Q: What is the target, and where does the binder sit?

A: It is the ribonuclease VapC from Alphaproteobacteria. The binder, a nanobody, covers a mostly helical site with both nonpolar and charged residues.

Q: The target sequence is: MFVDASALTSILAAEGDAPELLARLQKARVRITSPLAVWETVLAISRILDLEVRHAHEAVEEFLALAEIQVTAVPPEARDHAIDAYDRYGKSRHPASLNFGDCFAYACARIAGVPLLYKGDDFPQTDIETA

The starting nanobody is: EVQLVESGGGLVQPGGSLTLSCAASGFTFSSSEMAWYRQAPGKKRELVAGIIYSGNAEYMDSVKGRFTISRDNAKNSVYLQMNSLRAEDTAVYYCATLGRAGDELILVWGQGTLVTVSS

Predicted structure:
Amino acid sequence: MFVDASALTSILAAEGDAPELLARLQKARVRITSPLAVWETVLAISRILDLEVRHAHEAVEEFLALAEIQVTAVPPEARDHAIDAYDRYGKSRHPASLNFGDCFAYACARIAGVPLLYKGDDFPQTDIETA
Amino acid sequence: EVQLVESGGGLVQPGGSLTLSCAASGFTFSSSEMAWYRQAPGKKRELVAGIIYSGNAEYMDSVKGRFTISRDNAKNSVYLQMNSLRAEDTAVYYCATLGRAGDELILVWGQGTLVTVSS
């Protein structure tokens, strides 16, 4: 599965749906994410939990190691997929209202051929397979 | 079964001190991340302090220099030393873990212990 920043943030911030997301994450044999998703998660955790960015980064890296989530490269073709995702599902273009990070999570999951783990109502309005 | 049991809460005067304890069982404590959260009436739950298995600690800004988190892996326990307490520190304090029990990832909370800072 590809783990989106929205799922990582929910788990690390201990939001109400964190136990369900964690249970779904455990069912996958292979867990991947991207450098972009890590960057977004670190910034979100720093803001939500009022941590210095360096400390938020350590917390995120500890969880990636604990959960055996591999950070994989964003391949060059991801740009084409992310632009297409924005054209079809982007903010002001579609009710899914995907932002920059969402479009790259979509692209990376599509390229890897894996379902996407996320929180919220944006991705269910797209054709992405849910993890 | 995974259990976290907090203790040490109570009524304390402003400027006073308390030590909270959390006794853990049912999971691999020495390799787990442990944290203290708090929730005041009408407010969101917020991270107070966290400690990873290597012993590195993190604190919310408002408690830095006043609170100290520590762990004792031999006793499967985590502690929160709270000094220079203020009225705004009044909350229910929760011990939490994000770790492993066997091959399972776990996210578990204790029942909480009430800290009241009042004259």
């Amino acid at each position: 599965m590809f783990v989106d920043a929205s799922a990582l943030t929910s788990i690390l911030a201990a939001e109400g749906d964190a136990p369900e997301l964690l249970a779904r994450l455990q069912k996958a044999r292979v867990r991947i994410t991207s450098p972009l998703a890590v960057w977004e998660t670190v910034l979100a955790i720093s803001r939500i939990l009022d941590l210095e960015v360096r400390h938020a980064h350590e917390a995120v890296e500890e969880f990636l190691a604990l959960a055996e989530i591999q950070v994989t490269a964003v391949p060059p073709e991801a740009r084409d997929h992310a632009i297409d995702a924005y054209d079809r599902y982007g903010k002001s273009r579609h009710p899914a209202s995907l932002n920059f990070g969402d479009c790259f999570a979509y692209a990376c999951a599509r390229i890897a051929g894996v379902p996407l783990l996320y929180k919220g109502d944006d991705f269910p309005q797209t054709d992405i397979e849910t993890a | 079964e995974v259990q976290l049991v907090e203790s040490g809460g109570g009524l304390v005067q402003p400027g006073g001190s308390l030590t909270l304890s959390c006794a853990a069982s049912g999971f691999t404590f020495s390799s787990s991340e442990m944290a203290w959260y708090r929730q005041a009436p009408g407010k969101k739950r917020e991270l107070v302090a966290g400690i990873i298995y290597s012993g590195n600690a993190e604190y919310m800004d408002s408690v830095k220099g006043r609170f100290t988190i520590s762990r004792d892996n031999a006793k499967n326990s985590v502690y929160l030393q709270m000094n220079s307490l203020r009225a705004e520190d009044t909350a229910v304090y929760y011990c939490a873990t994000l770790g492993r029990a066997g091959d399972e990832l776990i996210l578990v909370w204790g029942q909480g212990t009430l800290v009241t800072v009042s004259s």

How should I read the comparisons?

A: All structures and binding effects here are computed predictions, not measurements. Each trial makes one mutation in the running best. Numbering is sequential along each chain and follows no antibody scheme.

Q: Binder L98, in CDR3, rests against target I11 and F63. Is predicted binding up, down or flat after L98Y?

A: Down. The variant has no reliable pose, but tyrosine's larger ring and polar hydroxyl probably suit this nonpolar patch less well. Leucine stays.

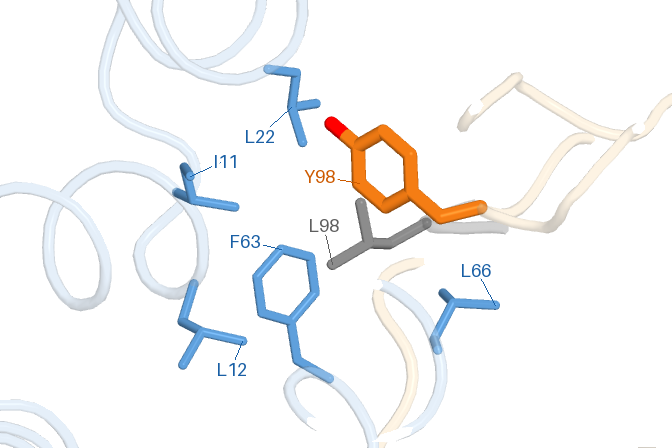
L98Y is shown with the old side chain gray, the new one orange, and target I11, L22 and F63 among the blue residues. Only one of the repeated predictions is pictured each time, with dashes for its possible hydrogen bonds; the description keeps to bonds found in a majority of the models.

Q: CDR3's L105 touches target L22, Q26, L66 and A67, and its backbone hydrogen-bonds to Q26. Does L105E give the target a stronger partner than the running best?

A: No, a weaker one is predicted, and its placement is uncertain. Burying a charge among largely nonpolar neighbours is the likely cost, so L105 remains.

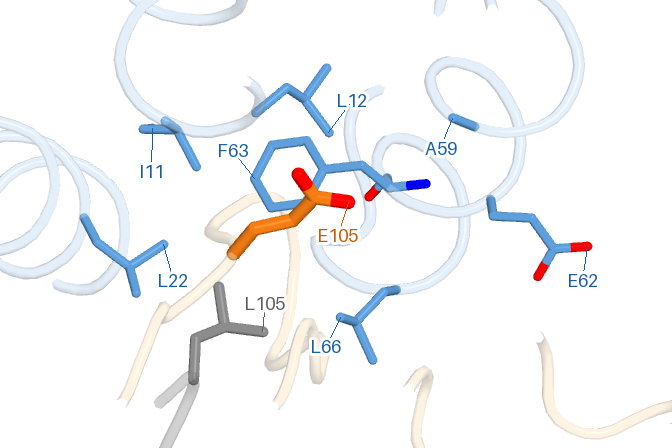
L105E is overlaid on the earlier design's pose, with target L22, F63 and L66.

Q: Y53, in CDR2, only grazes target E62. Where does the Y53S variant land relative to the running best?

A: Above it in the predictions, so Y53S is carried forward. Serine hydrogen-bonds to target E62 through both backbone and side chain, perhaps because its small size lets the loop approach. Binder E33 also gains contact with target E62, while binder E58 hydrogen-bonds to the backbone of target E52, though close to that residue's like charge.

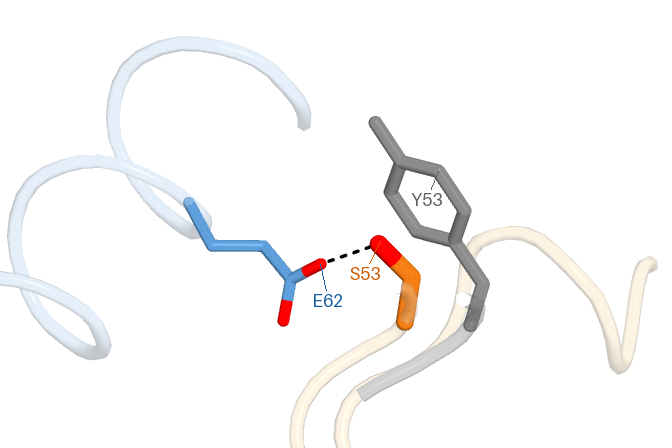
Y53S is shown with target E62.

Q: CDR2's N56 hydrogen-bonds to the target's own E58. Up, down or flat after N56S?

A: Predicted binding is flat. Serine bonds to the same partner, apparently an even exchange of small polar groups. N56 stays.

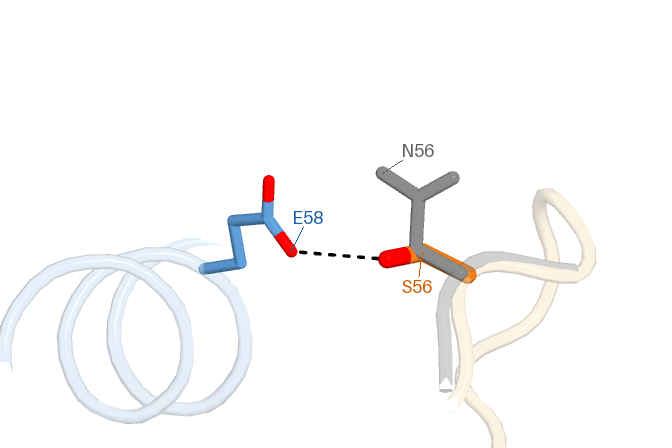
N56S is shown with target E58.

Q: L107, in CDR3, lies against target A14. Does L107I make a stronger partner?

A: No, an equivalent one, as modelled. Isoleucine touches target A14, P19 and L22, but binder E58 loses its bond to the target E52 backbone. These changes may offset each other, and leucine is retained.

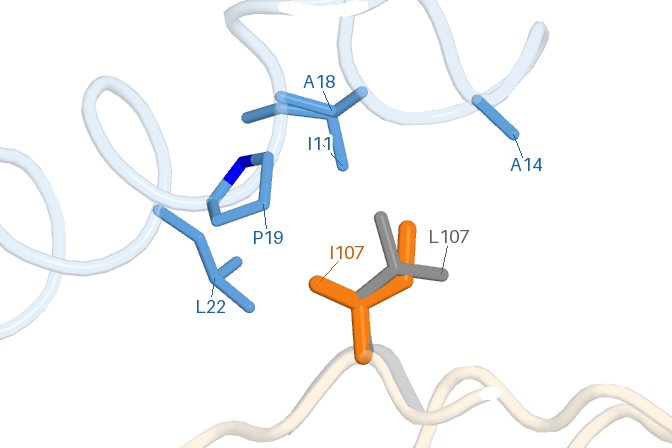
L107I is shown with target A14, P19 and L22.

Q: CDR3's R100 hydrogen-bonds to the backbone of target L66 and sits near target R31, another positive charge. Where does R100W land?

A: Far below the running best in predicted binding, with no dependable pose. Losing arginine's hydrogen bond or adding a rigid ring may outweigh any relief from repulsion.

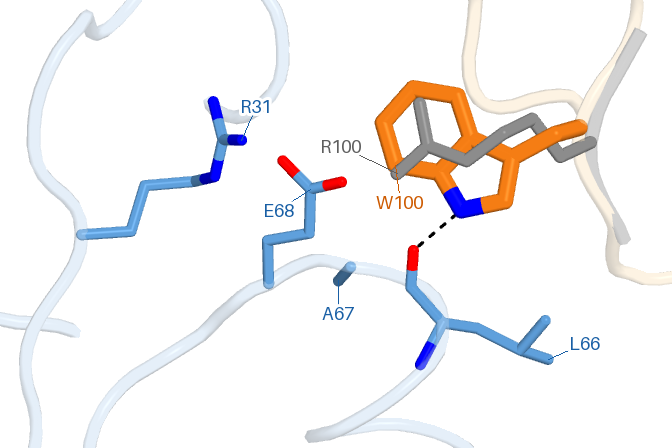
R100W is shown with target R31, L66, A67 and E68.

Q: Back at binder N56, with its hydrogen bond to target E58, is binding up, down or flat after N56D?

A: Flat, by prediction, so N56 stays. Aspartate loses the bond and puts a negative charge near target E58. Together with the serine result, this suggests the contact contributes little.

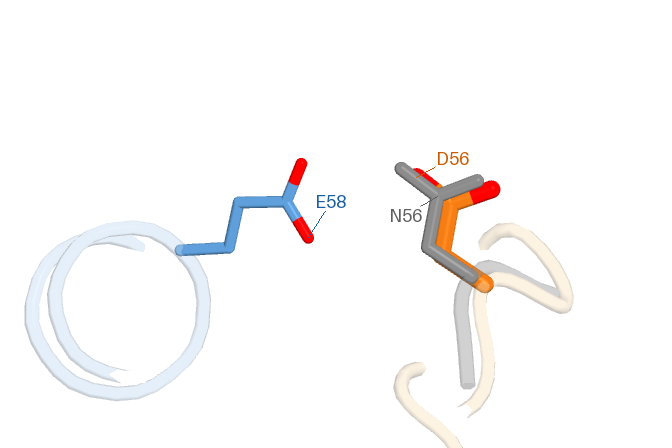
N56D is shown with target E58.

Q: Binder L107 still contacts target A14. Does L107F give the target a stronger partner?

A: No, a comparable one is expected, and it is not kept. Phenylalanine still meets target A14, as binder framework Y37 now does, while binder E58 loses hydrogen bonds to target H55 and the target E52 backbone. Position 107 seems to tolerate several nonpolar shapes.

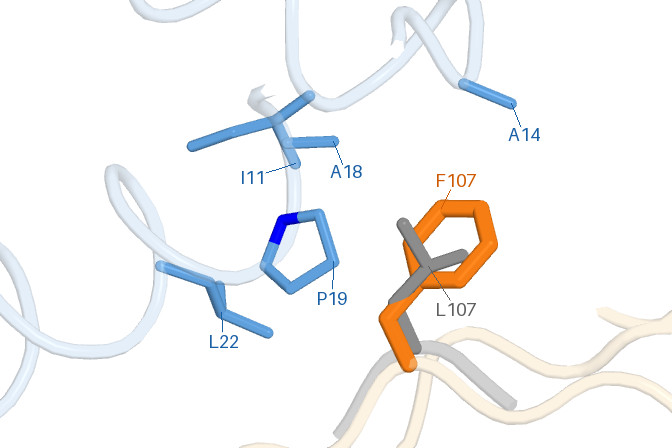
L107F is shown with target A14, A18, P19 and L22.

Q: G99, in CDR3, makes only faint contact with target L66. Where does G99W land?

A: Far below the running best, according to the predictions. No trustworthy pose emerges. There may be no room for a large side chain, or the loop may need glycine's backbone freedom.

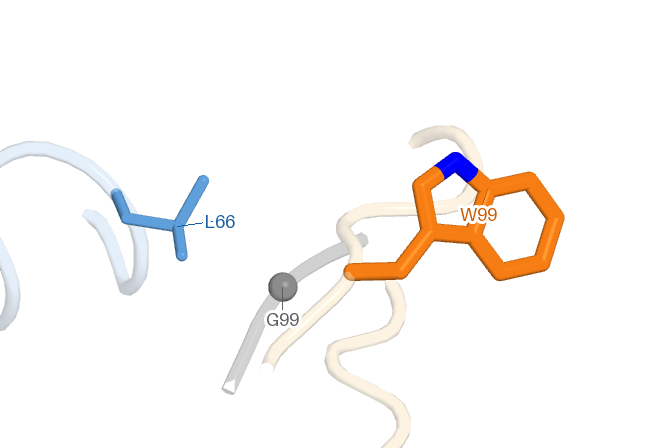
G99W is shown with target L66.

Q: CDR3's E104 just brushes target Q26. Up, down or flat after E104P?

A: Predicted binding is sharply down, and the pose is unsettled. So slight a contact doesn't explain the loss. Proline restricts the backbone and might displace neighbouring binder L105.

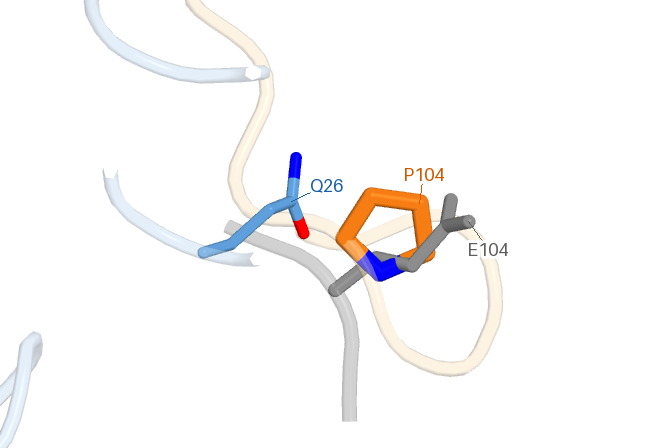
E104P is overlaid on the earlier design's pose, with target Q26.

Q: Returning to binder G99, which scarcely reaches target L66, does G99L make a stronger partner?

A: No, a far weaker one is predicted, again without a reliable placement. Both leucine and tryptophan fare badly, which points to tight space or a loop shape that depends on glycine.

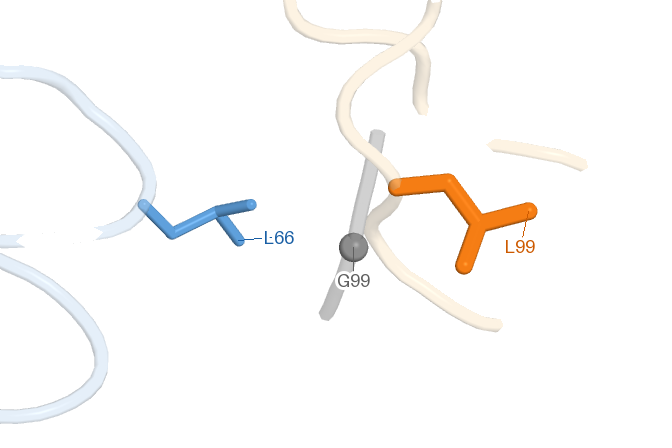
G99L is shown with target L66.

Q: E33, in CDR1, presses against the like-charged target E62 and hydrogen-bonds to the backbone of target F63. Where does E33Y land?

A: Far below the running best, as computed, with no clear pose. The charge conflict is removed, but the ring may be too bulky. The running best still carries only Y53S.

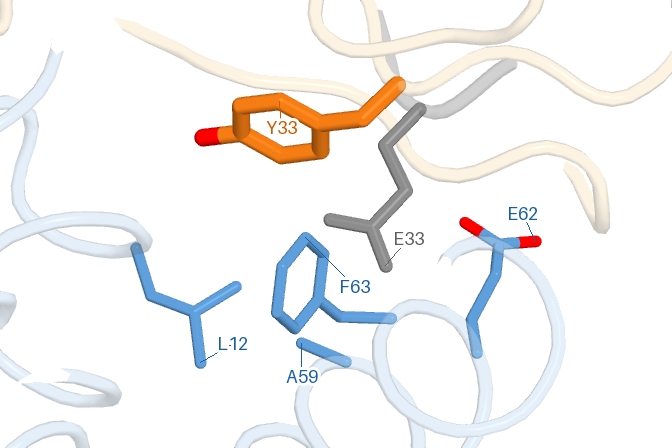
E33Y is shown with target A59, E62 and F63.

Q: From that same binder E33, beside target E62 and F63, is binding up, down or flat after E33L?

A: Up in the predictions, and E33L joins the running best. Leucine nestles against target A59 and E62 without the bond to F63. Binder L107 gains contact with target A18, while binder E58 loses its bond to the target E52 backbone. Leucine probably removes the repulsion while fitting where tyrosine cannot.

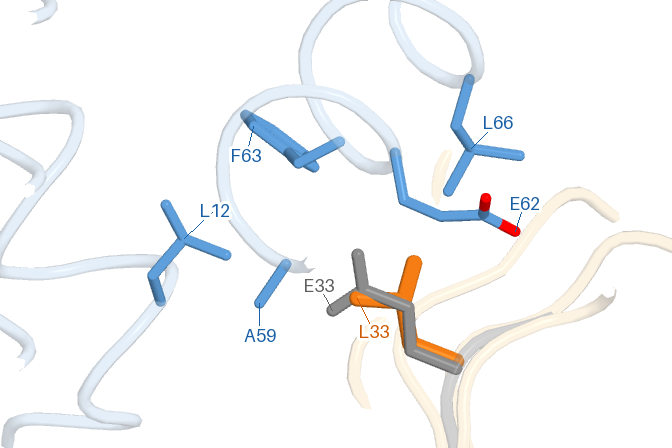
E33L is shown with target A59, E62, F63 and L66.

Q: Binder E58, in CDR2, now leans on target L51 and H55. Does E58M give the target a stronger partner?

A: Yes, a stronger one is predicted, so E58M is kept. Methionine holds both contacts and adds target A59, and the backbone of binder D61 gains a hydrogen bond to target D50. A flexible, uncharged chain likely suits this partly nonpolar surface, with its acidic neighbours, better than glutamate.

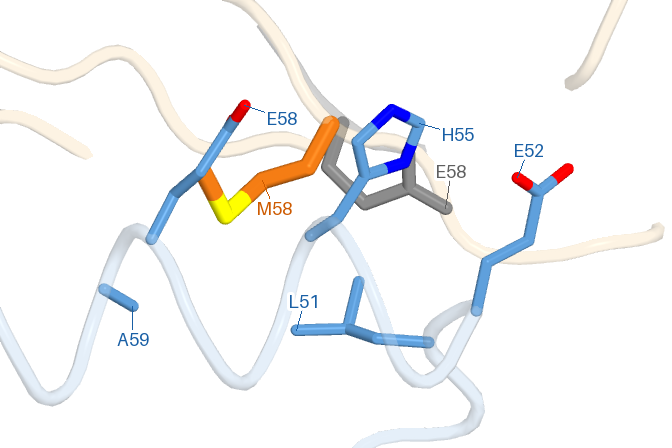
Binder E58M is shown with target L51, H55 and A59.

Q: Binder R100 still bonds to the backbone of target L66, near target R31. Where does R100F land?

A: Far below the running best in modelled binding, and it cannot be placed with confidence. As with tryptophan, an aromatic ring seems a poor substitute for arginine's flexible reach and hydrogen bonding.

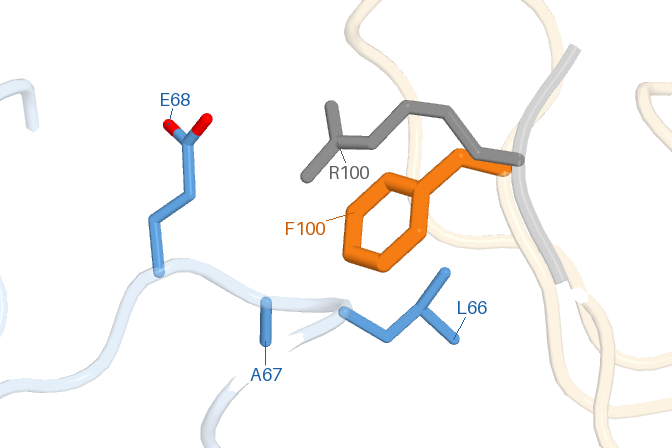
R100F is overlaid on the earlier design's pose, with target L66, A67 and E68.

Q: S31, in CDR1, lightly touches target E62 and L66. Up, down or flat after S31V?

A: Predicted binding is flat. Valine makes the same marginal contacts, so the position is probably peripheral. Serine stays.

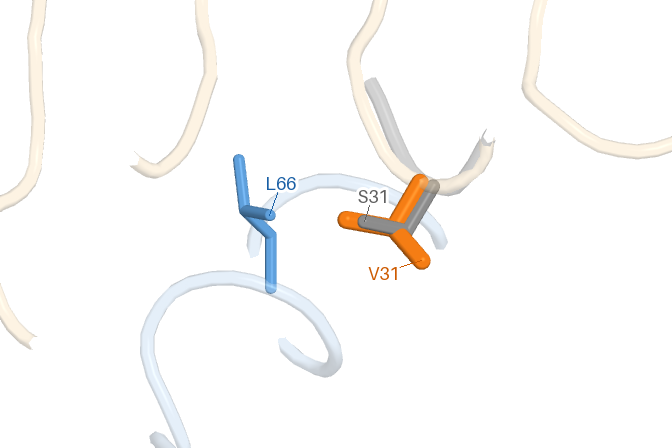
S31V is shown with target L66.

Q: Which design ranks highest overall?

A: The one combining Y53S, E33L and E58M. Its predicted binding is far better than the start's, and its interface is confidently modelled. Its sequence is: EVQLVESGGGLVQPGGSLTLSCAASGFTFSSSLMAWYRQAPGKKRELVAGIISSGNAMYMDSVKGRFTISRDNAKNSVYLQMNSLRAEDTAVYYCATLGRAGDELILVWGQGTLVTVSS

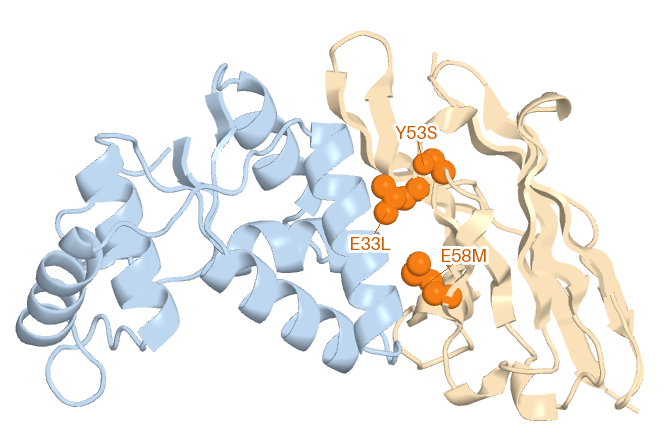
The whole complex is shown with the target pale blue, the binder pale orange, and the side chains from E33L, Y53S and E58M as orange spheres.

Q: What does this target want from a binder?

A: The predictions favor nonpolar side chains of moderate size across much of the site: binder L98 on target I11, L22 and F63; binder L105 on target L22, Q26, L66 and A67; binder L33 on target A59 and E62; and binder M58 on target L51, H55 and A59. They also favor a small hydrogen-bonding serine at binder 53, facing target E62, and arginine at binder 100, reaching the target L66 backbone.

The framework adds contacts that no trial tests: binder L47 with target L49 and L51, binder W109 with target A14, and a salt bridge from binder K64 to target E52. Binder positions 31, 56 and 107 accept the substitutions tried without predicted gain.

In the binder, the predictions argue against glutamate at 33, 58 or 105, tyrosine at 33, 53 or 98, aromatic rings at 100, bulk in place of G99, and proline at 104. They favor removing a like charge only when the replacement also suits the local space and chemistry.